# Editing a nanobody against rubrerythrin

A tyrosine sits on a helical face of the bacterial protein rubrerythrin, surrounded by lysines, glutamates and an isoleucine. That face is the site for our binder, a nanobody. Every structure and binding effect here is inferred by computation, and none has been observed.

The target sequence: MVIKYLNADELFKVAMNIEKQGIDFYQNAIDKSTDKKITEFLKFLVKEEERHYETFKKMDAEMQDIRFRPEGFDEEISQYLRSLVNSGVFENILPRSEWQNITIRDAVNIGIQVEKTSILFYSGILDITEEQSARPALEKIIQEEKHHLVTLSNFWKELK

The starting nanobody: EVQLQASGGGLVQAGGSLRLSCAASRSIDDLFRMGWYRQAPGKQRELVASIFSSGNTNYPDSVKGRFAISRDNAENTVYLQMNSLKPEDTAVYYCNTEDPSLGSFWGQGTQVTVSS

Residues are numbered sequentially along each chain, with no antibody numbering scheme. The tyrosine is target Tyr53, and the binder's Phe32, Arg33 and Phe52 all lie against it. Each round edits the reference, meaning the best design so far. Edited residues always belong to the binder.

## Phe32 to Trp and Ser54 to Val

Is predicted binding worse or better with Phe32 to Trp and Ser54 to Val? Far worse. In CDR1, Phe32 rests against target Lys20, Ile23 and Tyr53, while Ser54 in CDR2 hydrogen-bonds to target Glu50. The variant has no reliable pose. Tryptophan is bulkier and valine lacks the hydroxyl, so either could be responsible.

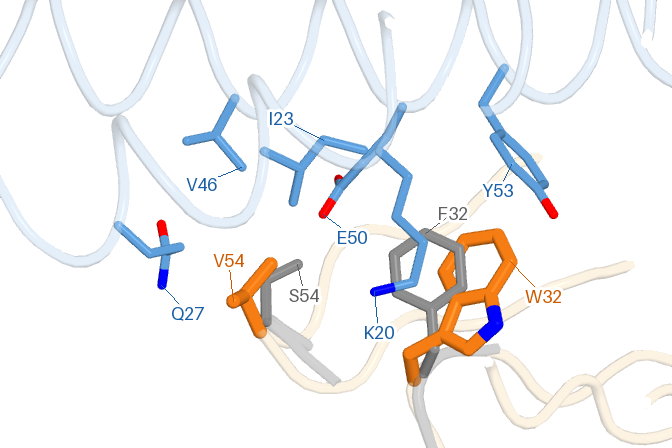
Phe32 to Trp and Ser54 to Val on the reference pose near target Lys20, Ile23, Glu50 and Tyr53, with old side chains gray, new ones orange and target residues blue. Throughout, dashed lines are the polar contacts of just the one model drawn; the text counts only contacts that most of the models share.

## Asp99 to Thr

Would you expect the binder to attach better after Asp99 to Thr? No, it is predicted to attach much less well. This CDR3 aspartate only grazes target Lys20, yet the variant cannot be placed with confidence. So faint a contact does not explain the loss.

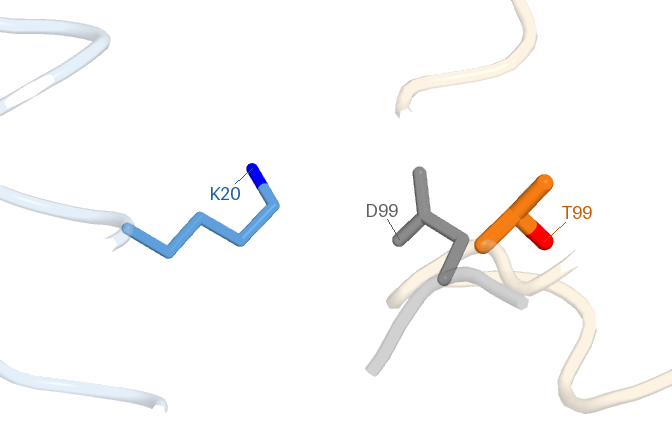
Asp99 to Thr on the reference pose, beside target Lys20.

## Phe52 to Val

Does Phe52 to Val compromise recognition of the target? Yes, severely, in the prediction. The CDR2 ring lies across target Glu50, Tyr53 and Glu54, and with valine no dependable pose emerges. Valine is probably too short to cover that stretch of helix.

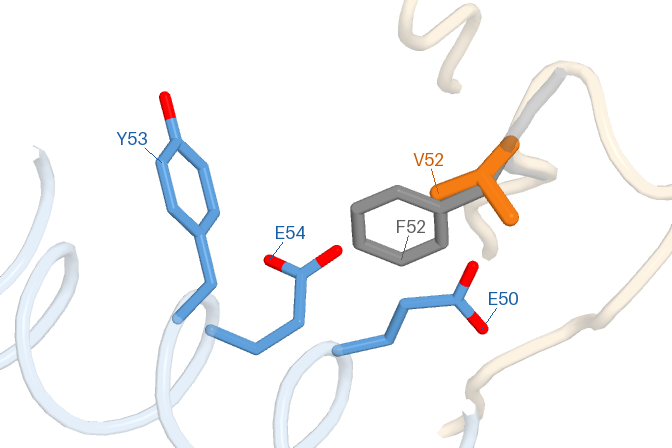
Phe52 to Val on the reference pose, with target Glu50, Tyr53 and Glu54.

## Phe32 to Val

Does Phe32 to Val raise, lower or preserve predicted binding? It lowers it, and the pose becomes uncertain. Valine is nonpolar too, but presumably cannot span target Lys20, Ile23 and Tyr53 as the ring does.

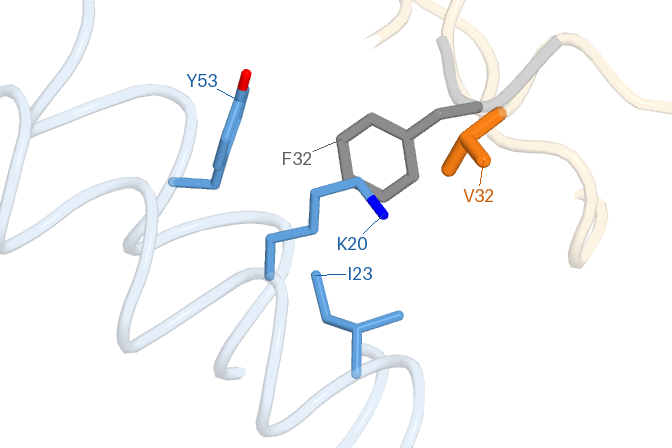
Phe32 to Val on the reference pose, with target Lys20, Ile23 and Tyr53.

## Pro100 to Leu

Is modelled binding worse or better with Pro100 to Leu? Better, and this becomes the reference. Both residues sit against target Lys20 from CDR3. Leucine may fit the lysine's hydrocarbon stem more closely, or free the loop from proline's rigid backbone.

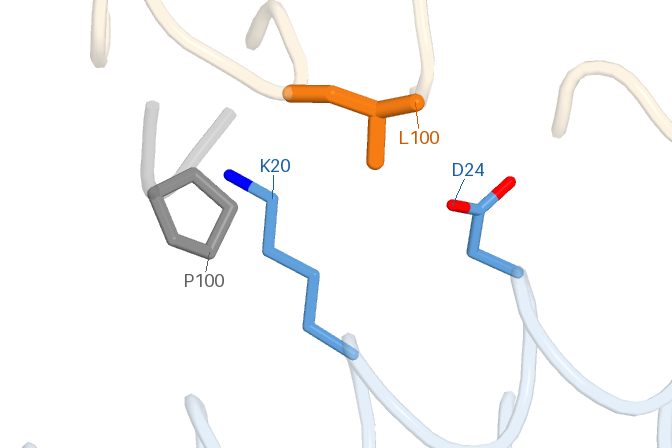
Pro100 to Leu near target Lys20 and Asp24, with the old binder laid onto the new pose.

## Ser50 to Gly and Leu100 to Ile

After Ser50 to Gly and Leu100 to Ile, does the binder attach better? No, predicted attachment is far weaker, with no trustworthy pose. Glycine removes the CDR2 hydroxyl that bonds to target Glu54, and isoleucine branches closer to the backbone beside target Lys20. Their effects cannot be separated.

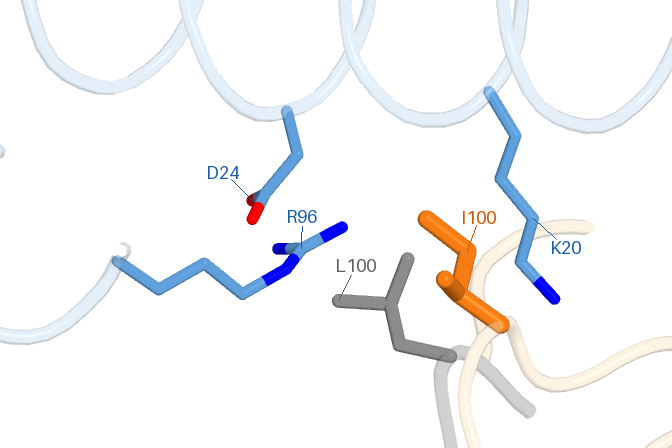
Leu100 to Ile on the reference pose, with target Lys20, Asp24 and Arg96.

## Asn56 to Glu and Glu98 to Phe

Do Asn56 to Glu and Glu98 to Phe compromise recognition? Yes, greatly, as modelled. Asn56 in CDR2 touches target Lys47 and hydrogen-bonds to target Glu50. Glu98 in CDR3 hydrogen-bonds to target Tyr53 and forms a salt bridge with target Lys57.

The variant adopts a different pose, with Glu56 bonding to target Tyr53 and Phe98 against target Tyr5. An acid facing Glu50 and the loss of a salt bridge are both plausible causes.

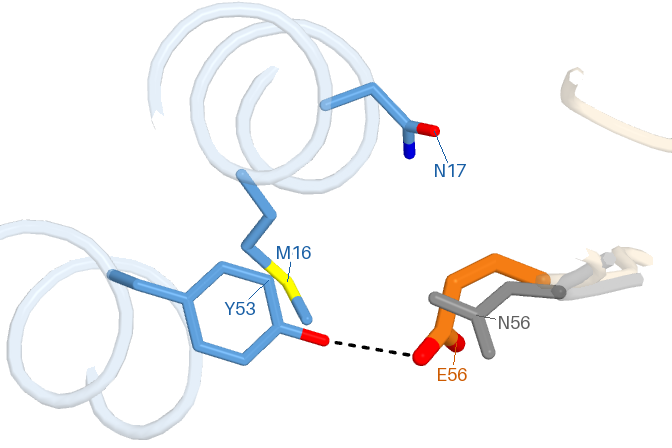
Asn56 to Glu near target Met16, Asn17 and Tyr53, with the old binder laid onto the new pose.

## Arg33 to Tyr

Does Arg33 to Tyr raise, lower or preserve computed binding? It roughly preserves it, and the reference keeps arginine. This CDR1 residue lies along target Tyr53, Glu54 and Lys57, pairing with the glutamate but bringing its positive charge near the lysine.

Tyrosine covers the same residues and hydrogen-bonds to Glu54, so losing the salt bridge may be offset by relieving the repulsion. Nearby, binder Asn58 and Asn96 gain hydrogen bonds, while binder Glu98 loses its bond to target Tyr53.

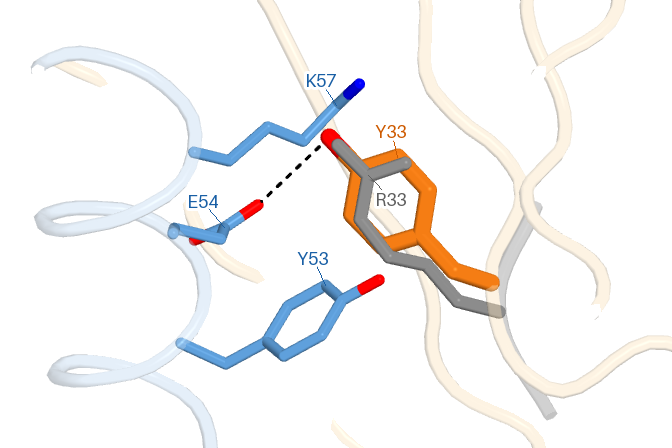
Arg33 to Tyr, with target Tyr53, Glu54 and Lys57.

## Arg33 to Lys

Is predicted binding worse or better with Arg33 to Lys? Worse. Lysine keeps the salt bridge to target Glu54 and the like charge near target Lys57, but no longer packs against Tyr53 or Lys57. New hydrogen bonds from binder framework residues Tyr37 and Gln44 do not compensate. The broad, flat group shared by arginine and tyrosine seems to matter more than charge.

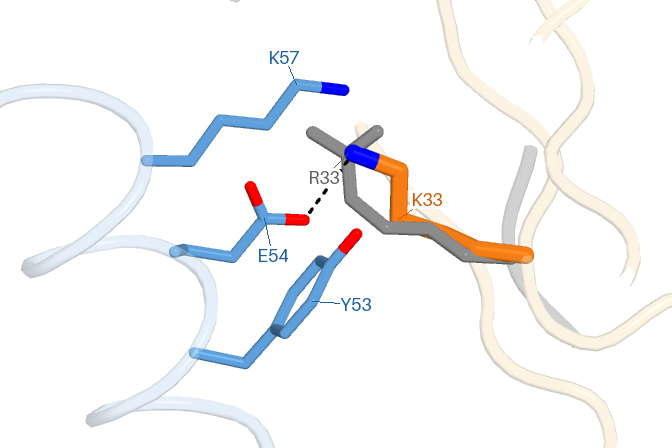
Arg33 to Lys, with target Tyr53, Glu54 and Lys57.

## Asn58 to Asp and Asp99 to Thr

Does the binder attach better after Asn58 to Asp and Asp99 to Thr? Yes, in the prediction, and both edits enter the reference. Position 99, which had no steady contact, now makes a backbone hydrogen bond to target Lys20. In CDR2, Asn58 rested against target Glu54, and Asp58 puts a like charge near it, which would normally be unfavorable.

Neither edit can take the credit alone. Thr99 fared badly earlier, beside Pro100 and without Asp58, so its effect appears to depend on context.

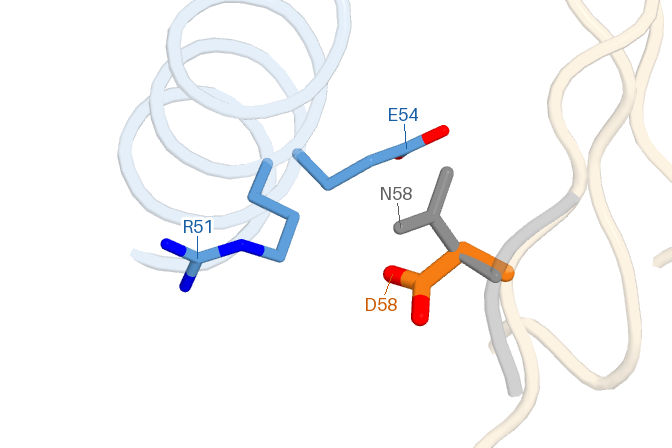
Asn58 to Asp, with target Arg51 and Glu54.

## Phe32 to Ile

Does Phe32 to Ile compromise recognition? Yes, the predicted loss is large and the pose unreliable. Isoleucine is bigger than valine but still offers no flat face to target Lys20, Ile23 and Tyr53, suggesting that nonpolar character is not enough.

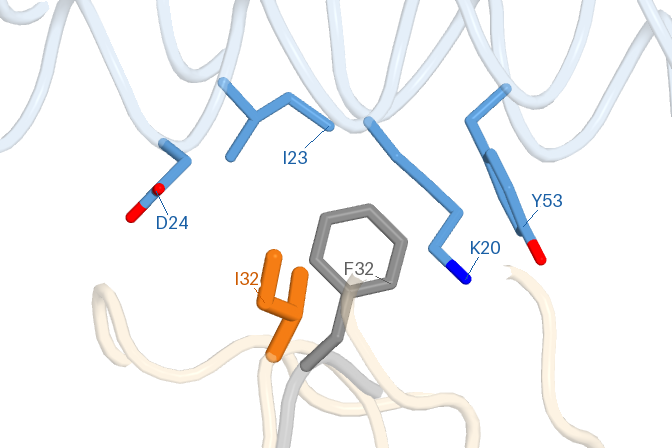
Phe32 to Ile, with target Lys20, Ile23, Asp24 and Tyr53.

## Arg33 to Val

Does Arg33 to Val raise, lower or preserve modelled binding? It lowers it. Valine loses the salt bridge and only brushes target Tyr53 and Glu54. Binder Tyr37 and Asn96 gain hydrogen bonds to target Lys57, but these apparently cannot replace the lost coverage.

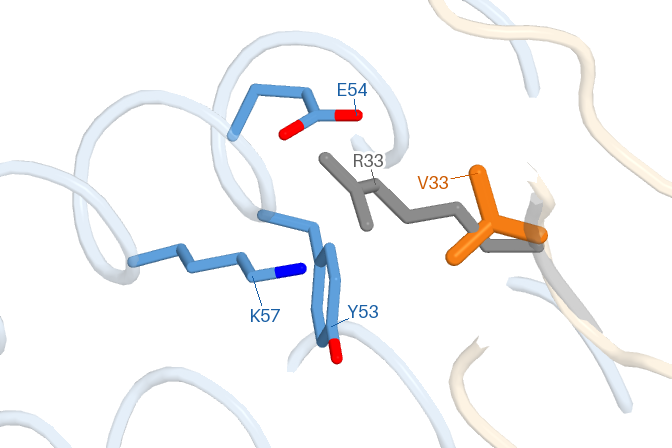
Arg33 to Val, with target Tyr53, Glu54 and Lys57.

## Phe52 to Arg

Is computed binding worse or better with Phe52 to Arg? Far worse, with no convincing pose. A positive charge looks attractive between target Glu50 and Glu54, but the phenylalanine packs against them and Tyr53. A flexible, charged chain probably makes a poor substitute for that ring.

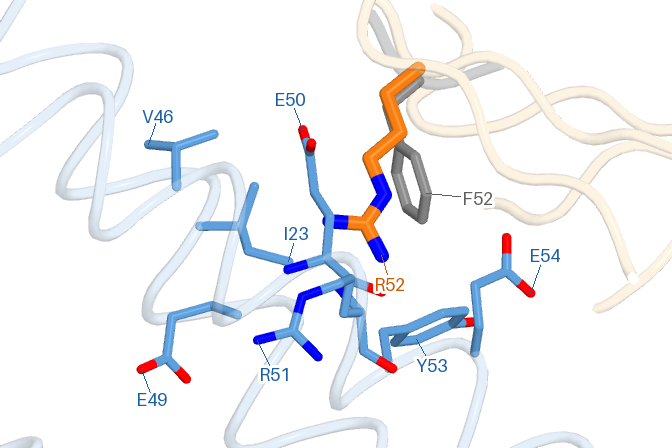
Phe52 to Arg on the reference pose, with target residues including Glu50, Tyr53 and Glu54.

## Phe32 to Trp

Does the binder attach better after Phe32 to Trp alone? No, it is predicted to attach far less well. The pose changes, and position 32 leaves target Lys20, Ile23 and Tyr53 for target Lys37, Phe41, Phe44, Thr151 and Phe155. The larger ring may not fit the original space, and it could have been enough to cause the first round's loss.

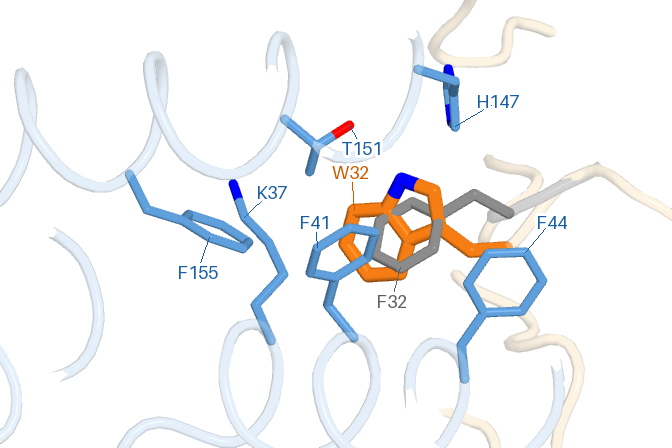
Phe32 to Trp near target Phe41, Phe44 and Phe155, with the old binder laid onto the new pose.

## Phe32 to Asp

Does Phe32 to Asp compromise recognition? Yes, badly, according to the model, which finds no secure pose. Aspartate could in principle pair with target Lys20, but it likely leaves Ile23 and Tyr53 uncovered and puts a charge in a largely nonpolar spot.

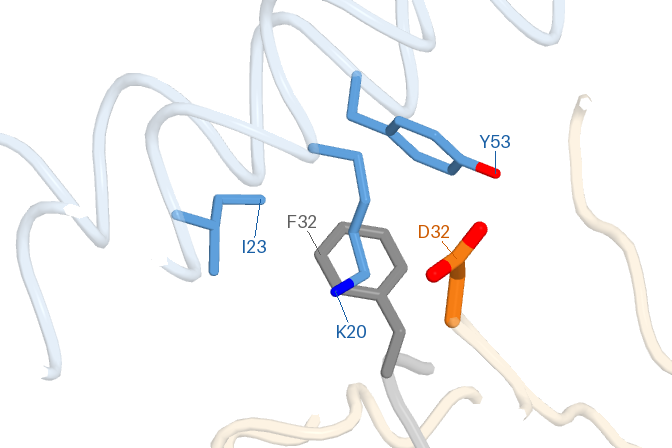
Phe32 to Asp, with target Lys20, Ile23 and Tyr53.

## Arg33 to Tyr and Leu100 to Pro

Do Arg33 to Tyr and Leu100 to Pro raise, lower or preserve predicted binding? They lower it sharply and leave the pose in doubt. The pair removes arginine's salt bridge to target Glu54 and the leucine that now touches target Lys20 and Asp24. Tyrosine was neutral earlier and leucine beat proline, which casts suspicion on Pro100, but neither is tested alone on this reference.

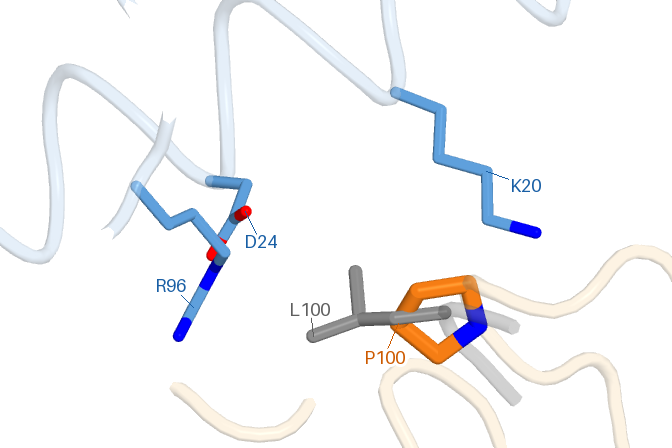
Leu100 to Pro on the reference pose, with target Lys20, Asp24 and Arg96.

## Glu98 to Asp

Is predicted binding worse or better with Glu98 to Asp? Better, and the edit joins the reference. Both acids touch and hydrogen-bond to target Tyr53 and form a salt bridge with target Lys57. The contacts do not explain the gain, though a shorter chain may give up less freedom in making them.

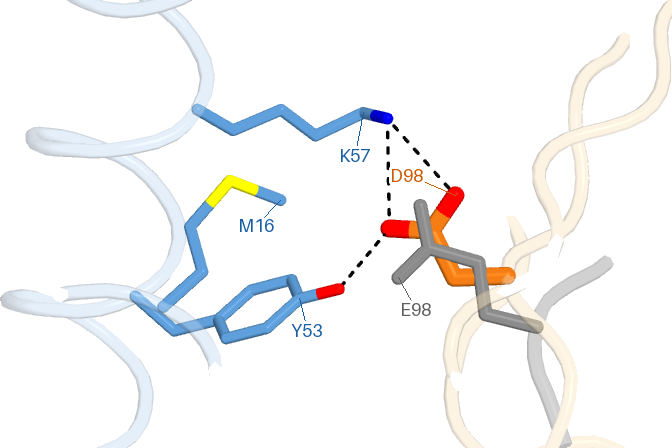
Glu98 to Asp, with target Met16, Tyr53 and Lys57.

## What this target wants

The best design carries Asn58 to Asp, Glu98 to Asp, Asp99 to Thr and Pro100 to Leu. It is predicted to bind far better than the start, with a confidently modelled interface.

Its sequence: EVQLQASGGGLVQAGGSLRLSCAASRSIDDLFRMGWYRQAPGKQRELVASIFSSGNTDYPDSVKGRFAISRDNAENTVYLQMNSLKPEDTAVYYCNTDTLSLGSFWGQGTQVTVSS

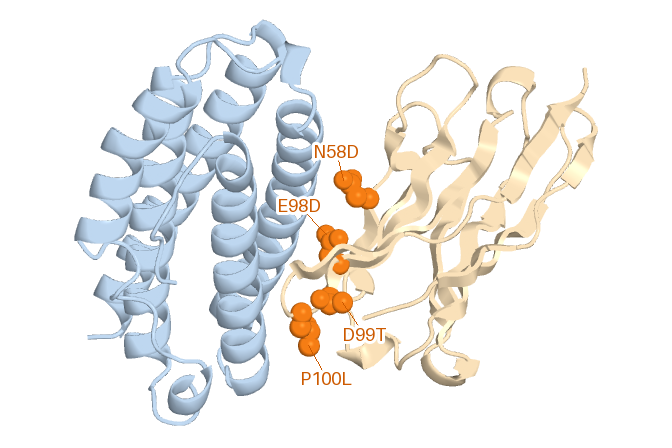
The final complex, with the target pale blue, the binder pale orange and the side chains that differ from the start as orange spheres.

The predictions favor surrounding target Tyr53 with phenylalanines at binder positions 32 and 52 and a broad side chain at 33, either arginine or, in one setting, tyrosine. They favor aspartate at 98, linking target Tyr53 and Lys57, and leucine at 100 against target Lys20. In the final model, Leu100 makes the backbone hydrogen bond to that lysine, and binder Leu102 touches target Asn17 and Lys20. Asp58 and Thr99 are supported only as a pair.

Binder Ser50, Ser54 and Asn56 supply hydrogen bonds to target Glu50 and Glu54. Keeping them small and polar is the cautious choice, although none is edited alone. The predictions argue against smaller, larger or charged replacements for Phe32, valine or arginine at 52, and lysine or valine at 33. Even on this highly charged surface, they do not favor giving up close packing for a possible charge pair.